User: The target is SH3 domain-binding glutamic acid-rich-like protein 3.

Target sequence: MVIKFYFSSITSNLGIKKHQQRIEMILSSKKYEYESIDIAHDETAKERMRELMGDPKGLPPQLCNDDTYLGGFEEFQDAVDDEKLEAFLKI

Starting nanobody, numbered sequentially: QVKLEESGGGLVQAGGSLRLSCAASGSTFSILYTGWFRQAPGKEREFVADISSSGRRTYYADSVKGRFTIYRDNYKNTVYLQMNSLKPEDTAVYYCNAEIRNEEPEYWGQGTQVTVSS

Structure prediction before any mutation:
């Protein structure tokens, strides 16, 4: 089981950029293992993220555990707030 | 509609301190996070720190952790950035930013210059 962090390295949206940085900072500080998937140059990865979300207009950042969609930034932050991050990540 | 007004910038010697203020007015109930980005000449605007509307959560860029403190006064709808142990690398225009309910449009102040001399 692998945490997959879908993000875009090419975005002019500073809000998306901040959210992506926040997730990476928290995952790294907790020393959780995860795979980062950059959708900026990978149309297949972008389509996969949107397929897992069930949203053809979905935007990064998004988190999955293997092929199970977990949520985006708001859901991640809520899990951090509730001290339920490991349960949210299914680890 | 939200308006943000920054103040508190200036010239300071390395090792010194400044406090920036960001006063919010208008429809402030929608704000989730208020914080600061900065932009040095020739560089991209980068995140510095932010604080949730409740004040319970604060976040800092690695480059400022331990030196900068963000806090808020909800009575005044004002967020403060206390900047200590300033370095020449902190020289930038500091922009206040308000993030609302995951909407793409964000609100920005006009910026305040911070200059740290060696």

Advisor: All structures and binding effects discussed here are computed, not measured.

User: The starting nanobody, our reference, has no reliable pose to read contacts from. True or false: changing its Tyr33 to Glu (CDR1), Tyr59 to Ile (CDR2) and Glu104 to Asn (CDR3) would improve predicted binding.

Advisor: False, the variant is predicted to underperform. It also lacks a reliable pose, and no single substitution can be blamed.

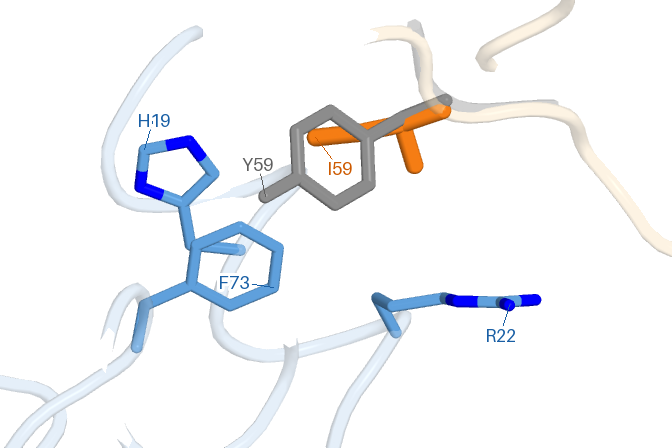
Tyr59 to Ile near target His19, Arg22 and Phe73, with the reference overlaid on the variant's pose (old side chain gray, new orange, target blue). The close-ups each come from a single predicted structure, whose polar contacts are dashed; some don't hold up in repeat predictions, and the text doesn't count them.

User: Tell me whether Asn97 to Arg, in CDR3 and without established contacts, gains or loses predicted affinity.

Advisor: It loses predicted affinity. The pose stays uncertain, so contacts offer no explanation.

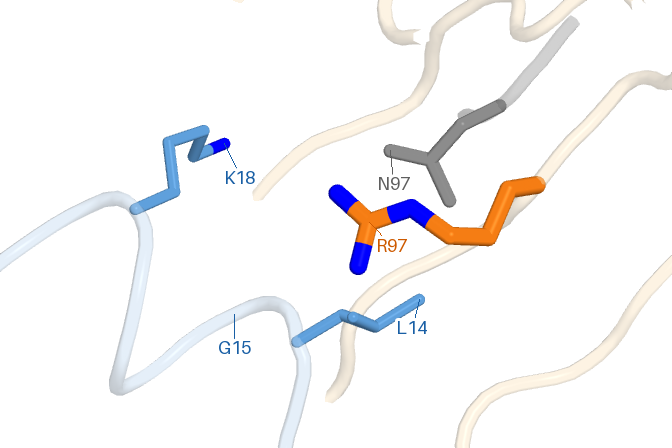
Asn97 to Arg near target Leu14, Gly15 and Lys18.

User: Is Tyr33 to His, on its own, likely to be harmful to binding?

Advisor: Yes, it is predicted to be harmful. Neither ring has dependable contacts to compare.

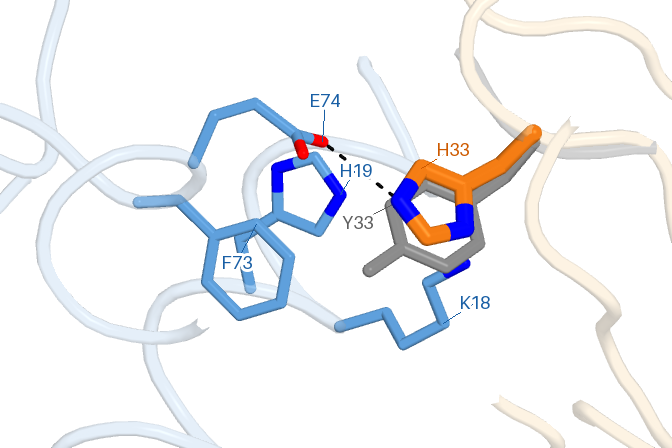
Tyr33 to His near target Lys18, His19, Phe73 and Glu74, with the reference overlaid.

User: Asp50 in CDR2 has no established partner either. Is Asp50 to Tyr expected to be affinity-enhancing or affinity-reducing?

Advisor: It is expected to be reducing. A bulky ring replaces a negative charge, but without a settled pose the cause is unclear.

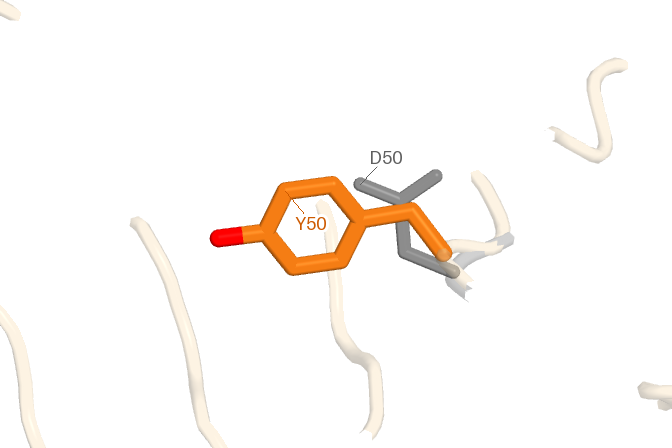
Asp50 to Tyr with the reference overlaid and no target residue close enough to draw.

User: True or false: Asn102 to Gly, at another CDR3 position without known contacts, would outperform the reference.

Advisor: True, it is predicted to bind better and becomes the reference. A confident pose appears, with the Gly102 backbone hydrogen-bonding to target Glu74. Glycine's flexibility may let the loop bend into that position.

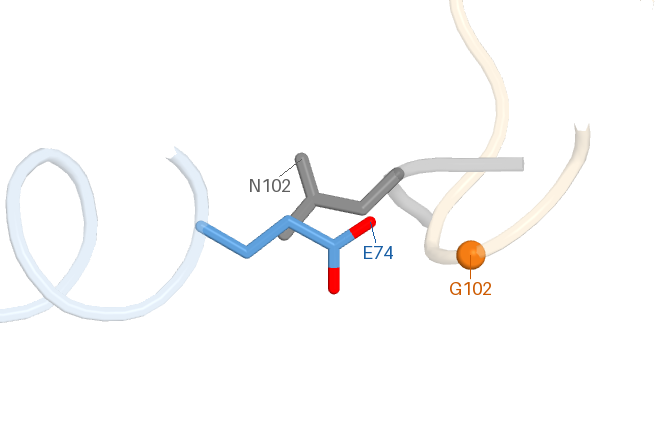
Asn102 to Gly beside target Glu74, with the previous reference overlaid.

User: Glu106 in CDR3 only grazes target Gly15. Tell me whether Glu106 to Asp gains or loses affinity.

Advisor: It loses a great deal of predicted affinity, and the pose becomes uncertain. So faint a contact does not explain the drop.

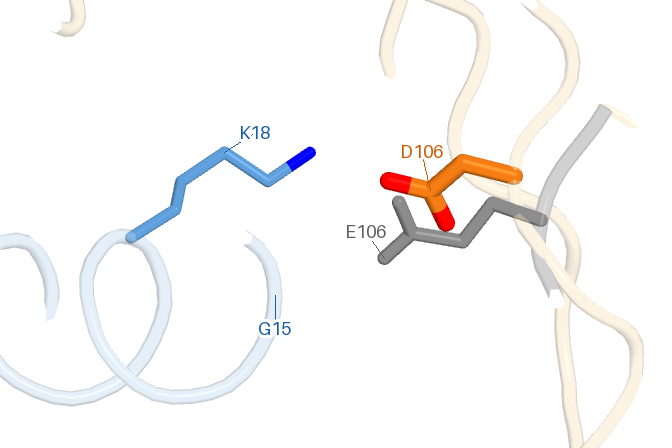
Glu106 to Asp near target Gly15 and Lys18.

User: Tyr59 rests against target Arg22, Met25 and Ile26 and hydrogen-bonds to Gln77. Is Tyr59 to Leu likely to be harmful?

Advisor: Yes, it is predicted to be very harmful, leaving no reliable pose. Leucine is hydrophobic but probably cannot replace the broad ring and its hydroxyl.

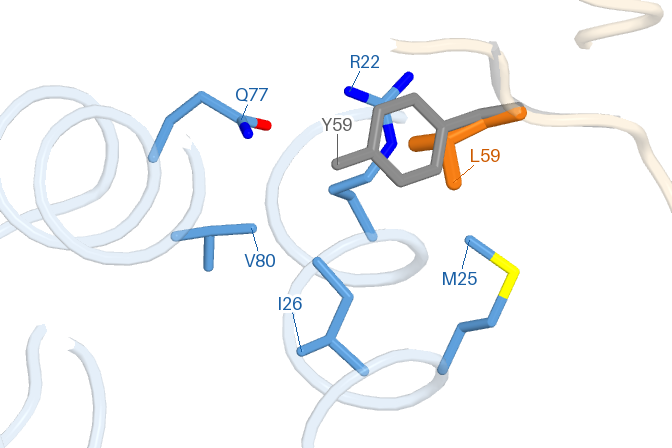
Tyr59 to Leu, overlaid on the reference pose near target Arg22, Met25, Ile26, Gln77 and Val80.

User: Glu99 in CDR3 forms a salt bridge with target Lys18, and both hydrogen-bonds to and lies against His19. Is Glu99 to Asn expected to enhance or reduce affinity?

Advisor: It is expected to reduce it sharply, with no dependable pose remaining. Shorter and uncharged, asparagine cannot form the salt bridge and may not reach His19.

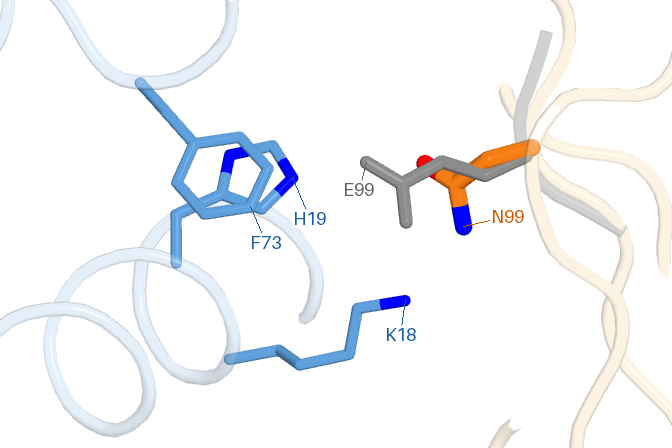
Glu99 to Asn, overlaid on the reference pose near target Lys18, His19 and Phe73.

User: Tyr33 touches target Gln77 and hydrogen-bonds to it. True or false: Tyr33 to Phe would outperform the reference.

Advisor: True, by a large predicted margin, and it is the new reference. Phe33 gives up the hydrogen bond but nestles against target Phe73 as well as Gln77, while the binder's Leu32 gains contact with target Glu74. A nonpolar ring seems to sit better here, which would also fit the poor showing of histidine.

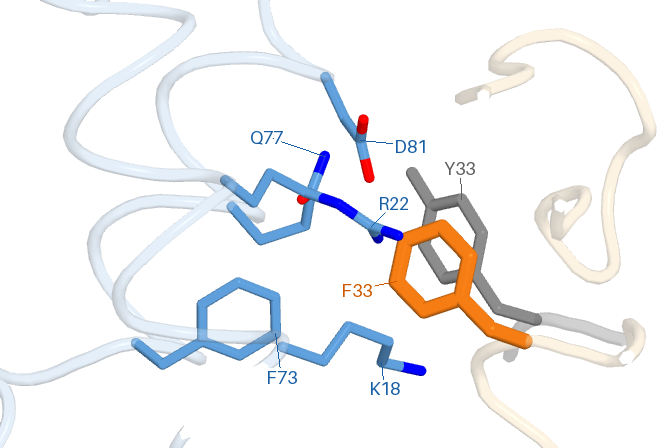
Tyr33 to Phe among target Lys18, Arg22, Phe73, Gln77 and Asp81.

User: Tyr59 still contacts target Arg22, Met25, Ile26 and Gln77. Tell me whether Tyr59 to Phe gains or loses affinity.

Advisor: Predicted affinity falls steeply. Phe59 keeps Arg22 and Ile26 but loses Met25 and the hydrogen bond to Gln77. Here the hydroxyl probably anchors the ring, so the same chemical change has opposite effects at two positions.

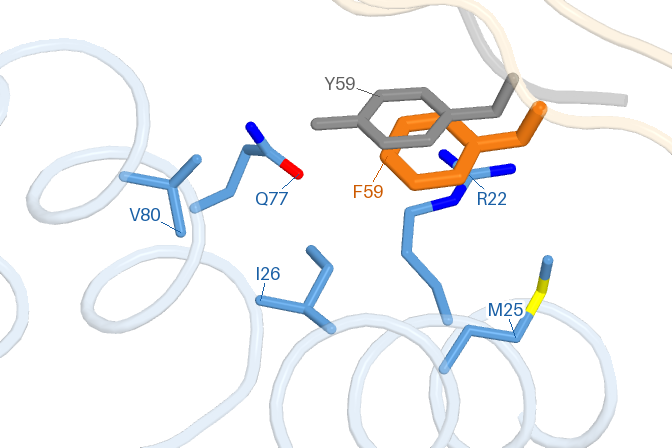
Tyr59 to Phe near target Arg22, Met25, Ile26, Gln77 and Val80.

User: Leu32 touches target Glu74. Arg57 in CDR2 lies against target Val80 and Asp81, hydrogen-bonding to the former's backbone and salt-bridging the latter. Are Leu32 to Glu, Arg57 to Lys and Tyr59 to Glu together likely to be harmful?

Advisor: Yes, the prediction is much worse, without a reliable pose. Glu32 could repel target Glu74, lysine offers fewer hydrogen bonds than arginine, and Tyr59's ring is gone. Their separate effects are unknown.

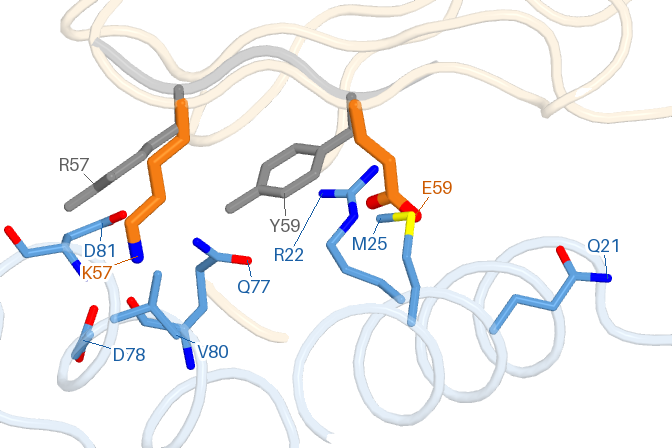
Arg57 to Lys and Tyr59 to Glu, overlaid on the reference pose near target Arg22, Met25, Gln77, Val80 and Asp81.

User: Phe33 meets target Phe73 and Gln77, Asp50 salt-bridges target Lys18 and Arg22, and Arg101 in CDR3 brushes target Glu74 and Asp78. Is combining Phe33 to Asp, Asp50 to Glu and Arg101 to Phe expected to enhance or reduce affinity?

Advisor: It is expected to reduce it greatly, and the pose becomes unreliable. Lost aromatic packing, an overlong acid or a missing positive charge could each contribute.

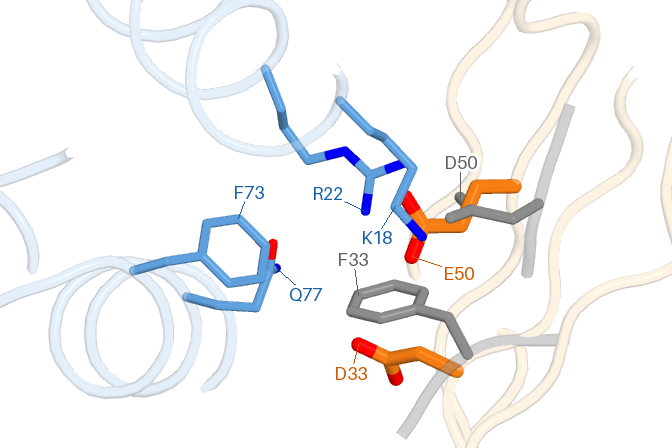
Phe33 to Asp and Asp50 to Glu, overlaid on the reference pose near target Lys18, Arg22, Phe73 and Gln77.

User: Phe33 and Tyr59 both touch target Gln77, and Gly102 bonds to target Glu74. True or false: Phe33 to Asn, Tyr59 to Trp and Gly102 to Asp would together outperform the reference.

Advisor: False, they are predicted to underperform badly, with no settled pose. Asn33 lacks a ring, Trp59 may be too bulky, and Asp102 brings negative charge toward Glu74, though none is tested alone.

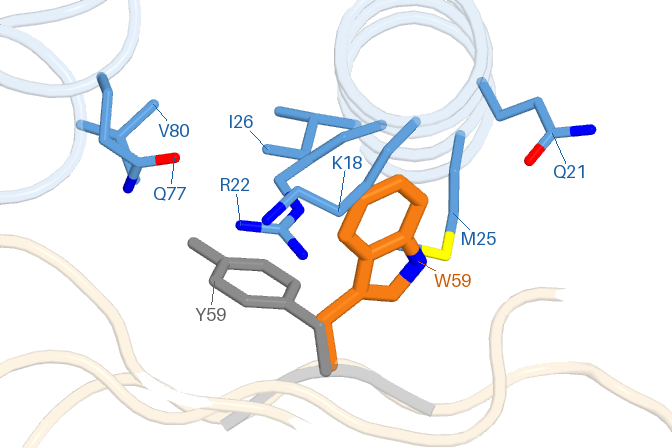
Tyr59 to Trp, overlaid on the reference pose near target Arg22, Met25, Ile26 and Gln77.

User: Asp50 pairs with target Lys18 and Arg22, Arg57 pairs with Asp81, and Arg101 skims Glu74 and Asp78. Tell me whether Asp50 to Gln, Arg57 to Phe and Arg101 to Lys together gain or lose affinity.

Advisor: They lose much predicted affinity, along with the confident pose. Removing the charges at both 50 and 57 is a plausible cause, but Lys101 may contribute.

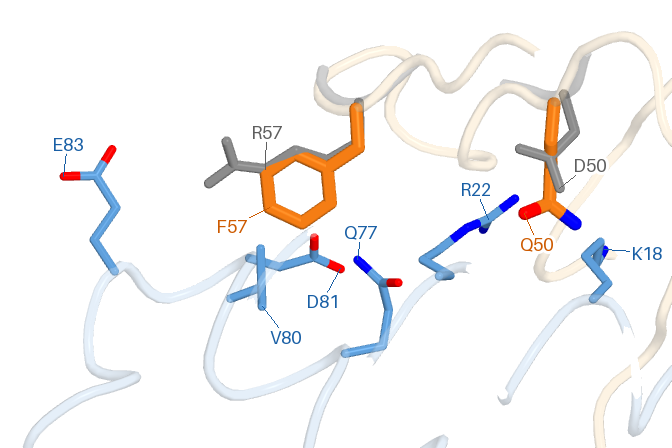
Arg57 to Phe and Asp50 to Gln, overlaid on the reference pose near target Lys18, Arg22, Val80 and Asp81.

User: In CDR1, Thr28 and Phe29 make no lasting target contact, while Leu32 touches target Glu74. Are Thr28 to Ile, Phe29 to Ser and Leu32 to Trp likely to be harmful?

Advisor: No, they are predicted to be beneficial, and this variant becomes the reference. Trp32 spreads across target Phe73, Glu74 and Gln77, while Ile28 and Ser29 make no consistent contact. The larger ring may supply the gain, but the other two could help by shaping the loop.

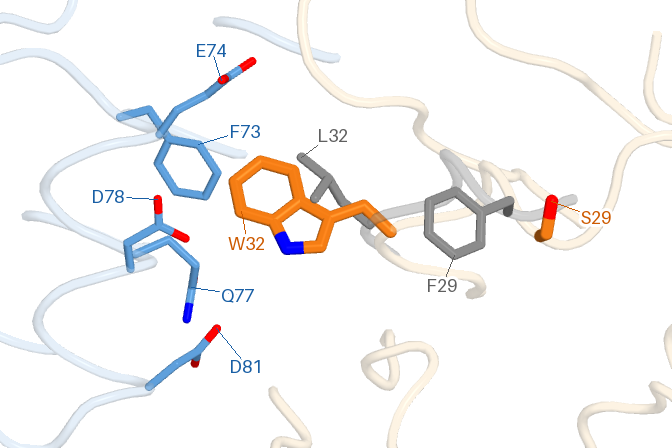
Leu32 to Trp and Phe29 to Ser, with target Phe73, Glu74, Gln77, Asp78 and Asp81.

User: Beside Trp32 on that patch, Phe33 now touches just target Gln77, and Arg56 in CDR2 salt-bridges target Glu83. Is combining Trp32 to Arg, Phe33 to Tyr and Arg56 to Lys expected to enhance or reduce affinity?

Advisor: It is expected to reduce it markedly. Arg32 salt-bridges target Glu74 and Asp78 and touches Gln77 but not Phe73. Tyr33 contacts target Arg22 and hydrogen-bonds to Gln77 and Asp81. Lys56 loses Glu83, which the binder's Arg57 picks up. Asp50 also loses target Lys18, and Tyr59 its hydrogen bond to Gln77. The new polar contacts apparently cannot compensate for the disturbed interface.

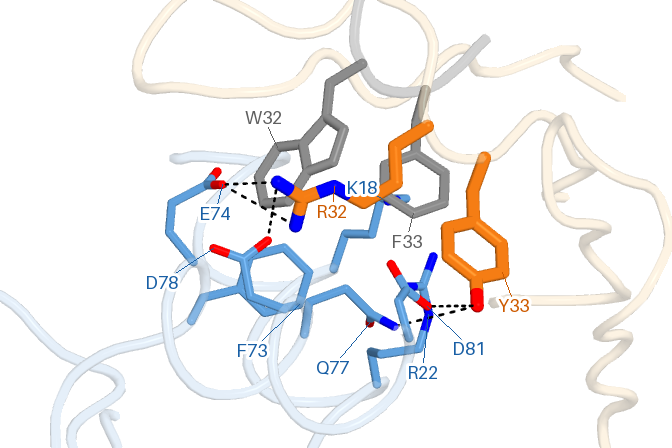
Trp32 to Arg and Phe33 to Tyr near target Arg22, Phe73, Glu74, Gln77, Asp78 and Asp81.

User: Phe33 touches target Gln77, Asp50 pairs with target Lys18 and Arg22, and Glu104 has no regular partner. True or false: Phe33 to Ile, Asp50 to Asn and Glu104 to Tyr would outperform the reference.

Advisor: False, predicted binding is far weaker and the pose uncertain. Asn50 cannot form salt bridges and Ile33 lacks a flat ring, but the three effects cannot be separated.

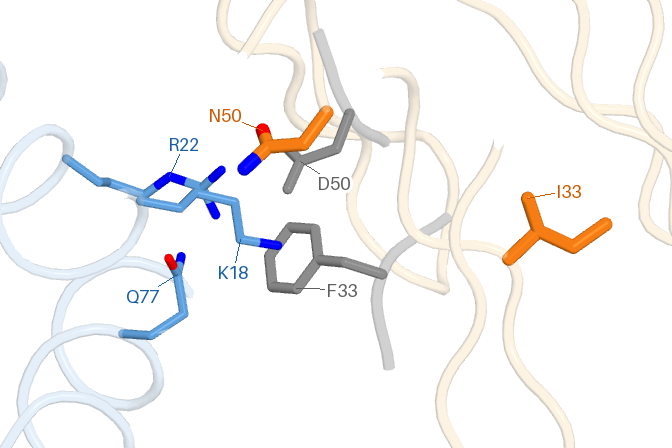
Asp50 to Asn and Phe33 to Ile, overlaid on the reference pose near target Lys18, Arg22 and Gln77.

User: Which design is best overall, and what does this target want?

Advisor: The best carries Thr28 to Ile, Phe29 to Ser, Leu32 to Trp, Tyr33 to Phe and Asn102 to Gly, and is predicted to bind far better than the start.

Its sequence: QVKLEESGGGLVQAGGSLRLSCAASGSISSIWFTGWFRQAPGKEREFVADISSSGRRTYYADSVKGRFTIYRDNYKNTVYLQMNSLKPEDTAVYYCNAEIRGEEPEYWGQGTQVTVSS

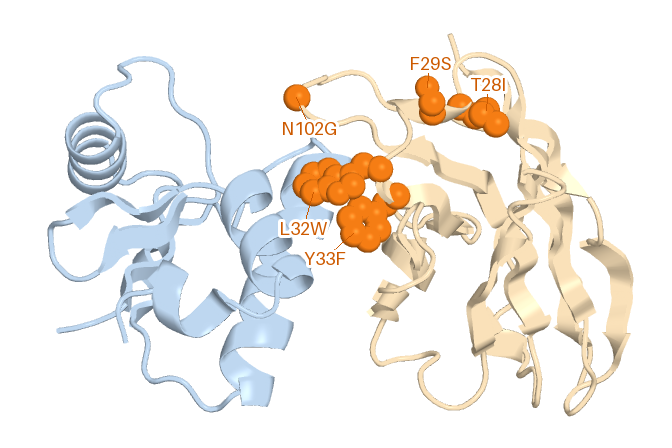
The final complex, target pale blue and binder pale orange, with substituted side chains as orange spheres.

The predictions favor aromatic packing flanked by matched charges on a mostly helical site. The binder's Trp32 and Phe33 cover the target's Phe73, Glu74 and Gln77 patch. Tyr59 supplies a ring for target Arg22, Met25 and Ile26 and a hydroxyl for Gln77, while Gly102 offers its backbone to Glu74.

Acidic Asp50 and Glu99 meet target Lys18, along with Arg22 and His19 respectively. Basic Arg56, Arg57 and Arg101 meet target Glu83, Asp81 and the Glu74 and Asp78 pair. Framework contacts, never varied, complete the interface: Phe37 and Phe47 on target Lys18, Arg45 and Trp108 on Leu14, and Glu44 with Lys17.

The predictions argue against replacing Tyr59 or Asp50, putting polar groups at 33, neutralizing Glu99 or shortening Glu106. The case for keeping the three arginines is less certain, since they change only alongside other substitutions.